# Fitting a nanobody to a fructose-family IIA protein

A tyrosine sits at the end of a helix, just where the chain runs out into a short loop. It is the landmark of our site on the PTS system fructose subfamily IIA component from Acidithiobacillus. All the structures and binding effects we will discuss were predicted by computer, and none was measured at the bench.

The target sequence: MNRIVLLTHSGLGRGFLSVLEHIYGAVPDAVELREIGADSDLEWEKAQLRQRIGQLAPGEALLILTDLFGATPTNIVPVEMLGARARMVTGVNLPMLLRALSRRDMPVQPWLDAVLAGAHEGIRAFPHKRGNFPS

The starting nanobody: QVQLVESGGGLVQPGGSLRLSCAASGINFPFYAMGWYRQAPGKQRELVARSYALGKLDYADSVKGRFTISRDNDKSTVYLQMNSLKPEDTAVYYCNIEGIDDDTFEPIDSWGQGTQVTVSS

Backbone model:
Amino acid sequence: MNRIVLLTHSGLGRGFLSVLEHIYGAVPDAVELREIGADSDLEWEKAQLRQRIGQLAPGEALLILTDLFGATPTNIVPVEMLGARARMVTGVNLPMLLRALSRRDMPVQPWLDAVLAGAHEGIRAFPHKRGNFPS
Amino acid sequence: QVQLVESGGGLVQPGGSLRLSCAASGINFPFYAMGWYRQAPGKQRELVARSYALGKLDYADSVKGRFTISRDNDKSTVYLQMNSLKPEDTAVYYCNIEGIDDDTFEPIDSWGQGTQVTVSS
């Protein structure tokens, strides 16, 4: 049972959830939100993350999606607790989140691979390269 | 390519009922919304009812309590049960599907050709 923690600066994560609510009609149950703001108790937040990871049920897996590598939401992730069943990906974008939801029935490693691929495949630059003329 | 096939329209007396169906084919993505819009002559197309992937239902105020949207995900089909029909419900009813392609992330926003509903004695 693959679950997602969206861990971002204040405002960004709820923006992602607003889009999910628009698309799906609700925030999917598999998505949990934690936002970090200027007045957050960082020791408490880190303890909550340790508890969440430490309480994974048998067959449960967790993917933590953070906004910015090197920023506070990422830095409070207890990386010593990451492993086969608890993973982190930084630099969340909407394609990444959508792929994480649509493929959550996969085994953990193929799931992570699909999530990373989706994050990149959803990024496109325009105009298209010369030679791809429609008509 | 997503295709929508609508059925169930027709002529009915005020107070009567109709059931519209819309079958979608060519869906290769797990999450999509389906719904019904209508357009009366000289008016803009308006939402009638919408069924979201995770079960949320939206209804226009003018049809609440009279119309019921439902869907059969196994058949990729949405239904609109229209009860207590009024002359003001006369319109072309269009089926719509919205989603995001799981492989390309391109938005899907497709429409049926429409089915006429006429409420007149």

Residues are numbered sequentially along each chain, without an antibody numbering scheme. A script chose the edits, and each variant was made from and compared with the best design so far, which we will call the working design.

## 1. Aspartate 103 to tryptophan

We begin in the nanobody's CDR3 loop, where a small acid became a large aromatic. The starting design could not be placed reliably on the target, so Asp103 had no assignable partners. The edit was predicted to be deleterious and was dropped. The variant had no dependable placement either, leaving no contacts to explain the result.

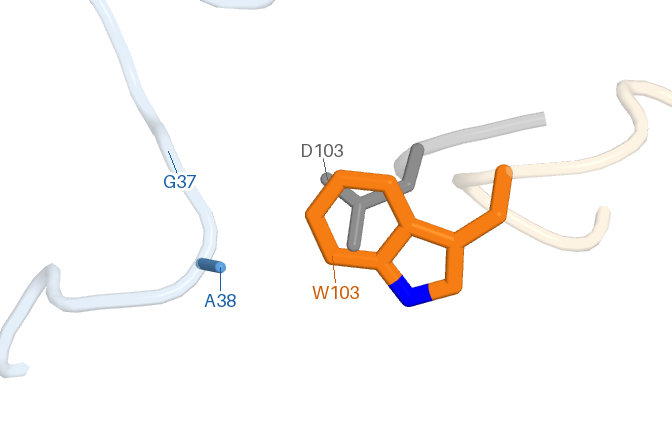
Aspartate 103 to tryptophan near target Gly37 and Ala38, with the old binder laid onto the new pose, the old side chain gray, the new one orange and target residues blue. These views use one predicted model apiece and draw its polar contacts as dashes; a bond that most other predictions lack is treated as absent in the text.

## 2. Alanine 53 to proline and threonine 104 to proline

Prolines entered CDR2 and CDR3 together, at positions whose contacts were unknown. This variant scored below the starting design. Its position on the target remained uncertain, and although proline restricts the backbone, we cannot blame either edit individually.

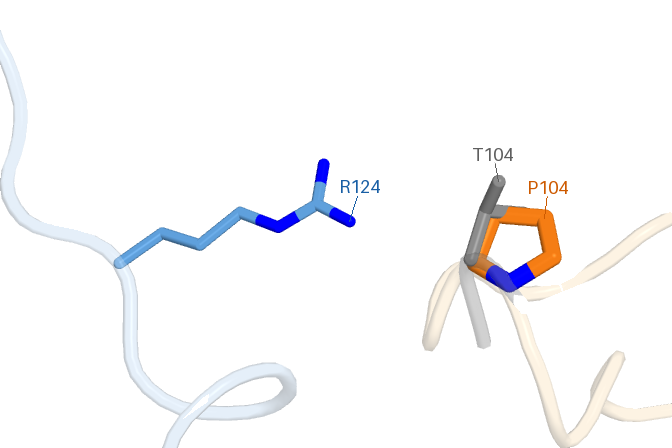
Threonine 104 to proline, shown with target Arg124.

## 3. Aspartate 103 to leucine and phenylalanine 105 to serine

Here CDR3 gave up a charge and an aromatic ring, neither with an established partner. The pair was computed to be unfavorable, so the starting design stayed. Again, no trustworthy complex emerged to tell us why.

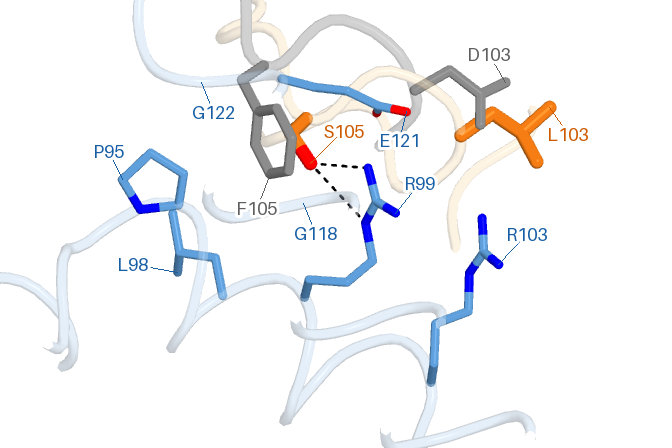
Aspartate 103 to leucine and phenylalanine 105 to serine, among target residues including Pro95, Arg99, Arg103 and Gly122.

## 4. Aspartate 102 to proline

The neighboring CDR3 acid, Asp102, likewise had no defined contacts when it was replaced by proline. The edit was predicted to be advantageous, and this variant became the working design.

Now the nanobody took up a credible position. Its Pro102 rested against target Ser102 and made a backbone hydrogen bond to target Arg99. Proline's ring limits backbone rotation, so it may have held the loop in a shape suited to this helix.

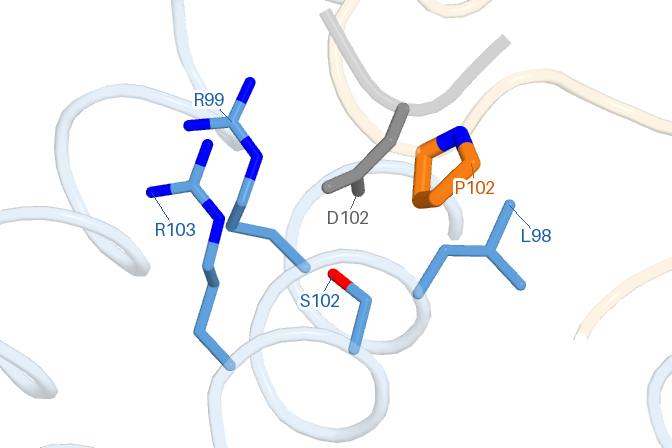
Aspartate 102 to proline, beside target Leu98, Arg99, Ser102 and Arg103.

## 5. Leucine 54 to tryptophan and aspartate 103 to glutamine

In CDR2, Leu54 lay against target Tyr24, Ala26 and Pro28, with its backbone hydrogen-bonded to that of Tyr24, our landmark. In CDR3, Asp103 made a backbone hydrogen bond to target Arg99 and a salt bridge with target Arg103. Enlarging the leucine and neutralizing the acid together was predicted to be severely damaging.

The variant no longer settled convincingly on the target. Crowding by tryptophan, loss of the charge, or both could have been responsible.

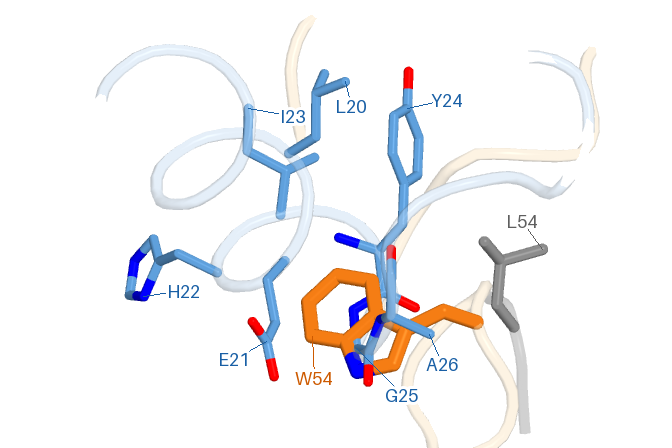
Leucine 54 to tryptophan, with the variant laid onto the earlier design's pose beside target Leu20 through Ala26.

## 6. Phenylalanine 105 to isoleucine and glutamate 106 to arginine

The nanobody's Phe105 nestled among target Pro95, Arg99, Gly118, Glu121 and Gly122, while its Glu106 formed a salt bridge with target Arg124. With both replaced, the variant scored far below the working design.

No reliable placement survived. A branched isoleucine may have fitted poorly where a flat ring had been, and the new arginine may have repelled target Arg124, but this variant could not separate those effects.

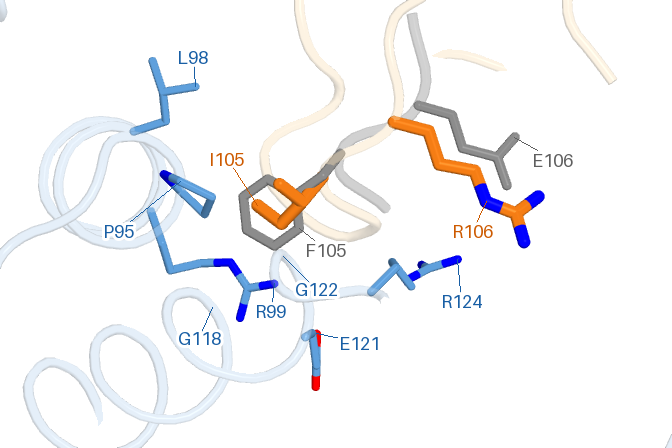
Phenylalanine 105 to isoleucine and glutamate 106 to arginine, with target residues including Pro95, Arg99, Gly122 and Arg124.

## 7. Phenylalanine 105 to tyrosine

What about simply adding a hydroxyl to that ring, which lay against target Pro95, Arg99 and the helix carrying Gly118 and Gly122? The edit was computed to be unfavorable, and phenylalanine stayed.

The complex became uncertain, so any reason is an inference. Glycines let a ring come very close to a helix, perhaps leaving a hydroxyl neither room nor a hydrogen-bonding partner.

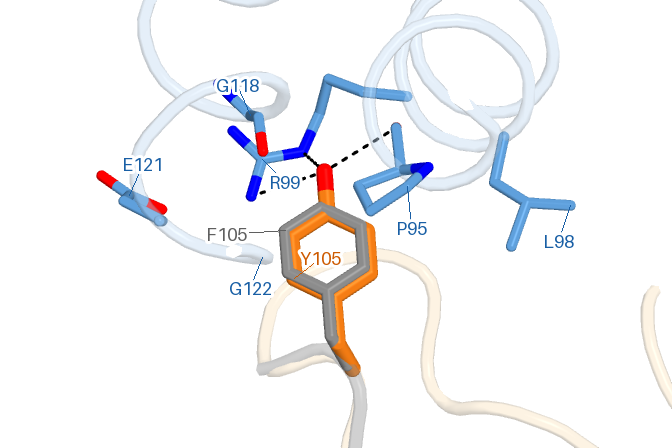
Phenylalanine 105 to tyrosine, among target Pro95, Leu98, Arg99, Gly118, Glu121 and Gly122.

## 8. Leucine 54 to serine

This edit put a small polar side chain where the nanobody's Leu54 had covered target Tyr24, Ala26 and Pro28. It was predicted to be strongly deleterious, and the nanobody lost its defined position.

Serine could in principle make the same backbone hydrogen bond, which suggests that leucine's nonpolar bulk mattered. The earlier tryptophan variant was consistent with an upper size limit, though it carried a second edit.

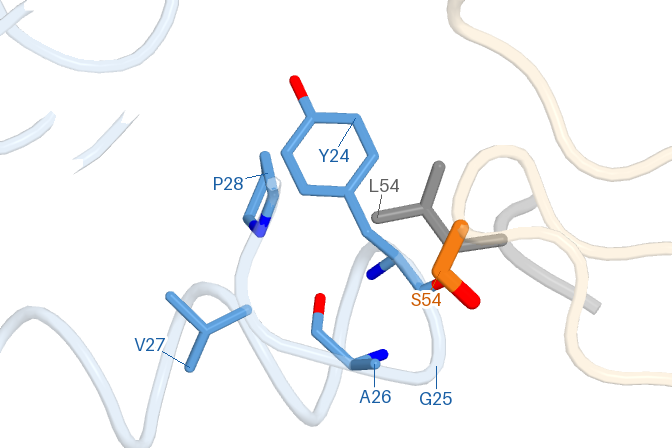
Leucine 54 to serine, beside target Tyr24 through Pro28.

## 9. Phenylalanine 31 to tryptophan and tyrosine 52 to tryptophan

Two aromatics grew at once: Phe31 in CDR1, which touched target Ser102, and Tyr52 in CDR2, which touched target Tyr24 and Gly25. The combination was predicted to be beneficial, and both edits joined Pro102 in the working design.

Trp31 now leaned on target Tyr24, and Trp52 spanned target Ile23, Tyr24 and Gly25. CDR3 adjusted too. Its Ile100 gained contact with target Ile23 and a backbone hydrogen bond to Tyr24, and its Pro102 reached target Leu98. In exchange, the nanobody lost the backbone hydrogen bonds from Pro102 to target Arg99 and from Thr104 to target Arg124, along with its Glu106 salt bridge. Fuller enclosure of the target's tyrosine plausibly outweighed those losses, although neither tryptophan can take the credit alone.

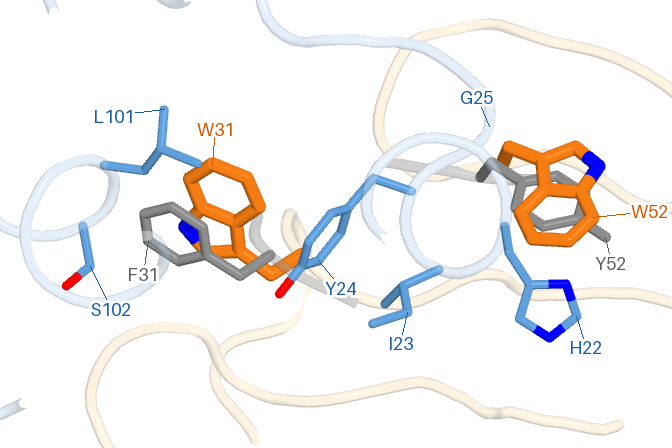
Phenylalanine 31 to tryptophan and tyrosine 52 to tryptophan, with target His22 through Gly25, Leu101 and Ser102.

## 10. Aspartate 103 to asparagine

By now the nanobody's Asp103 formed salt bridges with target Arg99 and Arg103, a hydrogen bond to Ser102 and a backbone hydrogen bond to Arg99. Asparagine offered nearly the same shape without the charge. The variant scored far below the working design and could not be placed with confidence. So close a substitution points to the negative charge as the likely requirement between these arginines.

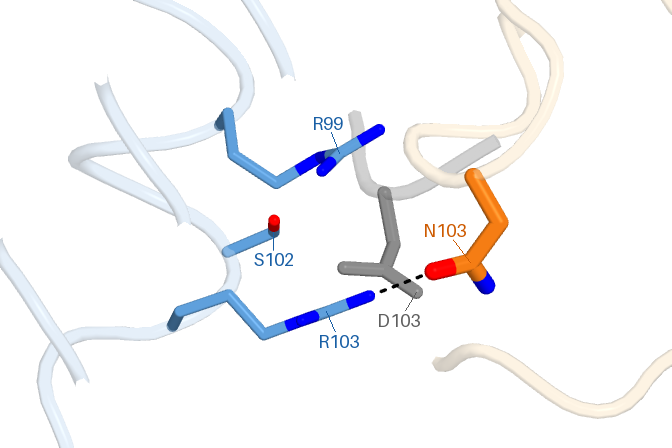
Aspartate 103 to asparagine, with target Arg99, Ser102 and Arg103.

## 11. Glutamate 106 to tyrosine

Having lost its salt bridge, the nanobody's Glu106 had no lasting partner on the target. Replacing it with tyrosine was computed to be favorable, and the edit was carried forward. Tyr106 made no consistent target contact either, so the interface did not explain the gain. An effect on the shape of CDR3 is one possibility.

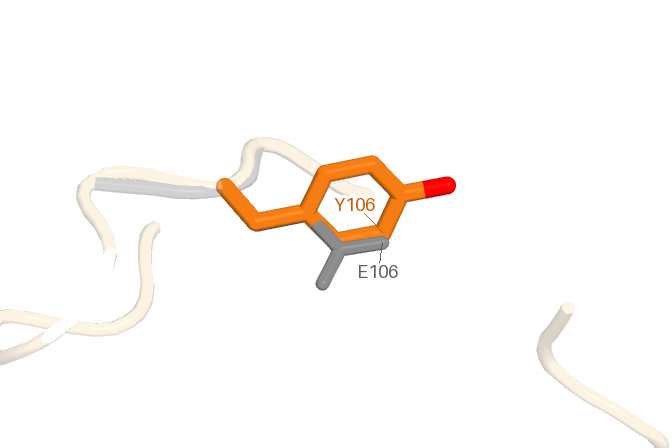
Glutamate 106 to tyrosine, with no target residue close enough to be drawn.

## 12. Aspartate 103 to glutamate

This edit kept the charge but lengthened the side chain that engaged target Arg99, Ser102 and Arg103. It was predicted to be highly damaging, and aspartate remained.

Glu103 kept only the salt bridge with target Arg103. Elsewhere, the nanobody's Ile100 lost its backbone hydrogen bond to target Tyr24, and its Pro102 came away from Tyr24 and Leu98. Pro102 regained a backbone hydrogen bond to target Arg99, and the nanobody's Trp31 picked up target Leu101 and Ser102, apparently without making up the difference. The extra carbon probably pushed the loop out of register.

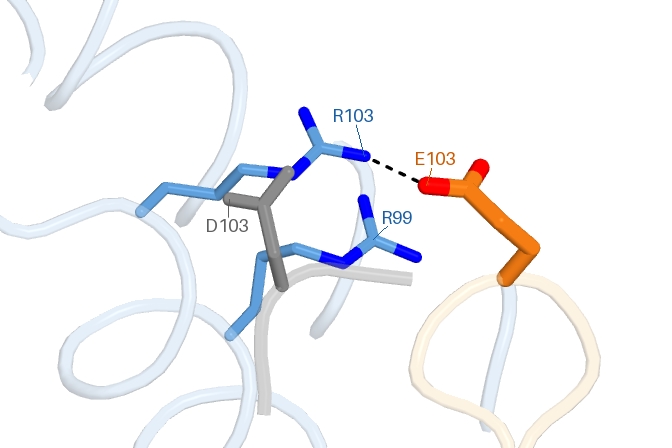
Aspartate 103 to glutamate near target Arg99 and Arg103, with the old binder laid onto the new pose.

## 13. Proline 102 to leucine

The nanobody's Pro102 fitted against target Tyr24, Leu98 and Ser102, with a backbone hydrogen bond to that serine. Leucine in its place was computed to be very unfavorable, and no clear binding arrangement remained. Since both aspartate and leucine fared worse here, proline's compact shape and constrained backbone probably mattered more than nonpolar character alone.

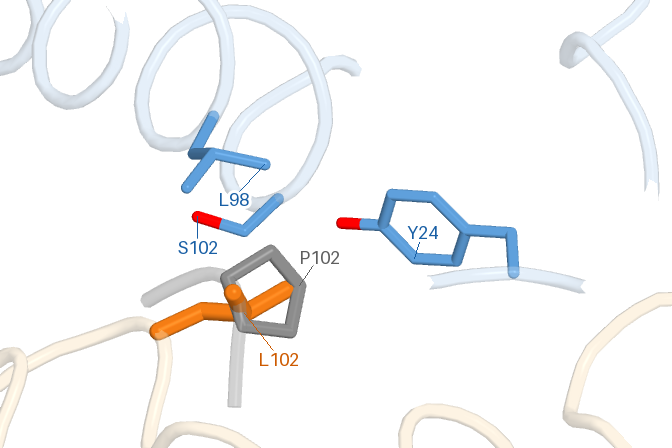
Proline 102 to leucine, with target Tyr24, Leu98 and Ser102.

## 14. Aspartate 101 to glutamate

Asp101 in CDR3 only grazed target Tyr24. Lengthened by one carbon, it gave a variant that scored far below the working design and lacked a reliable placement. Such slight contact cannot account for so large a drop. The aspartate may have supported the loop from within.

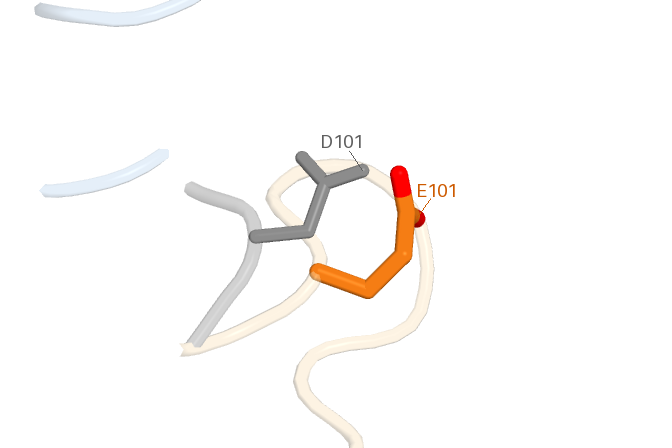
Aspartate 101 to glutamate, with no target residue near enough to show.

## 15. Methionine 34 to alanine

Met34 in CDR1, which had no persistent contact with the target, was trimmed to alanine. The edit was predicted to be advantageous and was kept. Ala34 did not steadily touch the target either, so contacts offered no explanation. This position usually points into a nanobody's core, where a smaller side chain might have let the loops settle differently.

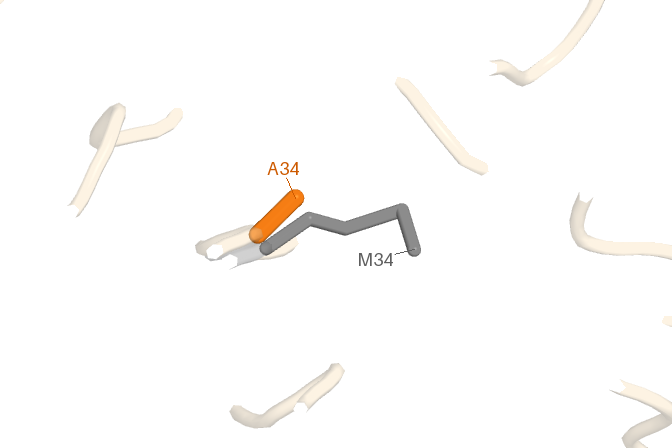
Methionine 34 to alanine, with no target residue within drawing range.

## What this target wants

The best design overall carried phenylalanine 31 to tryptophan, methionine 34 to alanine, tyrosine 52 to tryptophan, aspartate 102 to proline and glutamate 106 to tyrosine. It scored far above the start, and its interface was predicted with moderate confidence.

The final nanobody: QVQLVESGGGLVQPGGSLRLSCAASGINFPWYAAGWYRQAPGKQRELVARSWALGKLDYADSVKGRFTISRDNDKSTVYLQMNSLKPEDTAVYYCNIEGIDPDTFYPIDSWGQGTQVTVSS

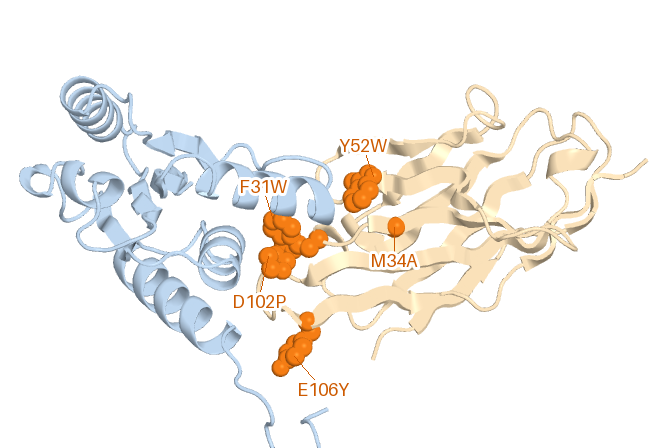
The whole final complex, with the target pale blue, the binder pale orange and the side chains that differ from the start as orange spheres.

The predictions favored surrounding target Tyr24 and its neighbors with aromatic and nonpolar side chains. The nanobody did this with Trp31 and Trp52, tested only as a pair, and a medium-sized Leu54, supported by Ala53 and Ile100, with Lys56 against target Gly25. Its Leu54 and Ile100 also held the tyrosine through backbone hydrogen bonds.

In CDR3, they favored a rigid proline at 102, a short, negatively charged aspartate at 103 between target Arg99 and Arg103, and a plain phenyl ring at 105 against target Pro95, Leu98, Gly118 and Gly122. The nanobody's Ala34, Asp101 and Tyr106 were preferred to the alternatives compared with them despite little or no target contact.

The predictions argued against making binder position 54 small and polar, swapping Pro102 for leucine, neutralizing Asp103, lengthening Asp101 or Asp103, and adding a hydroxyl to Phe105.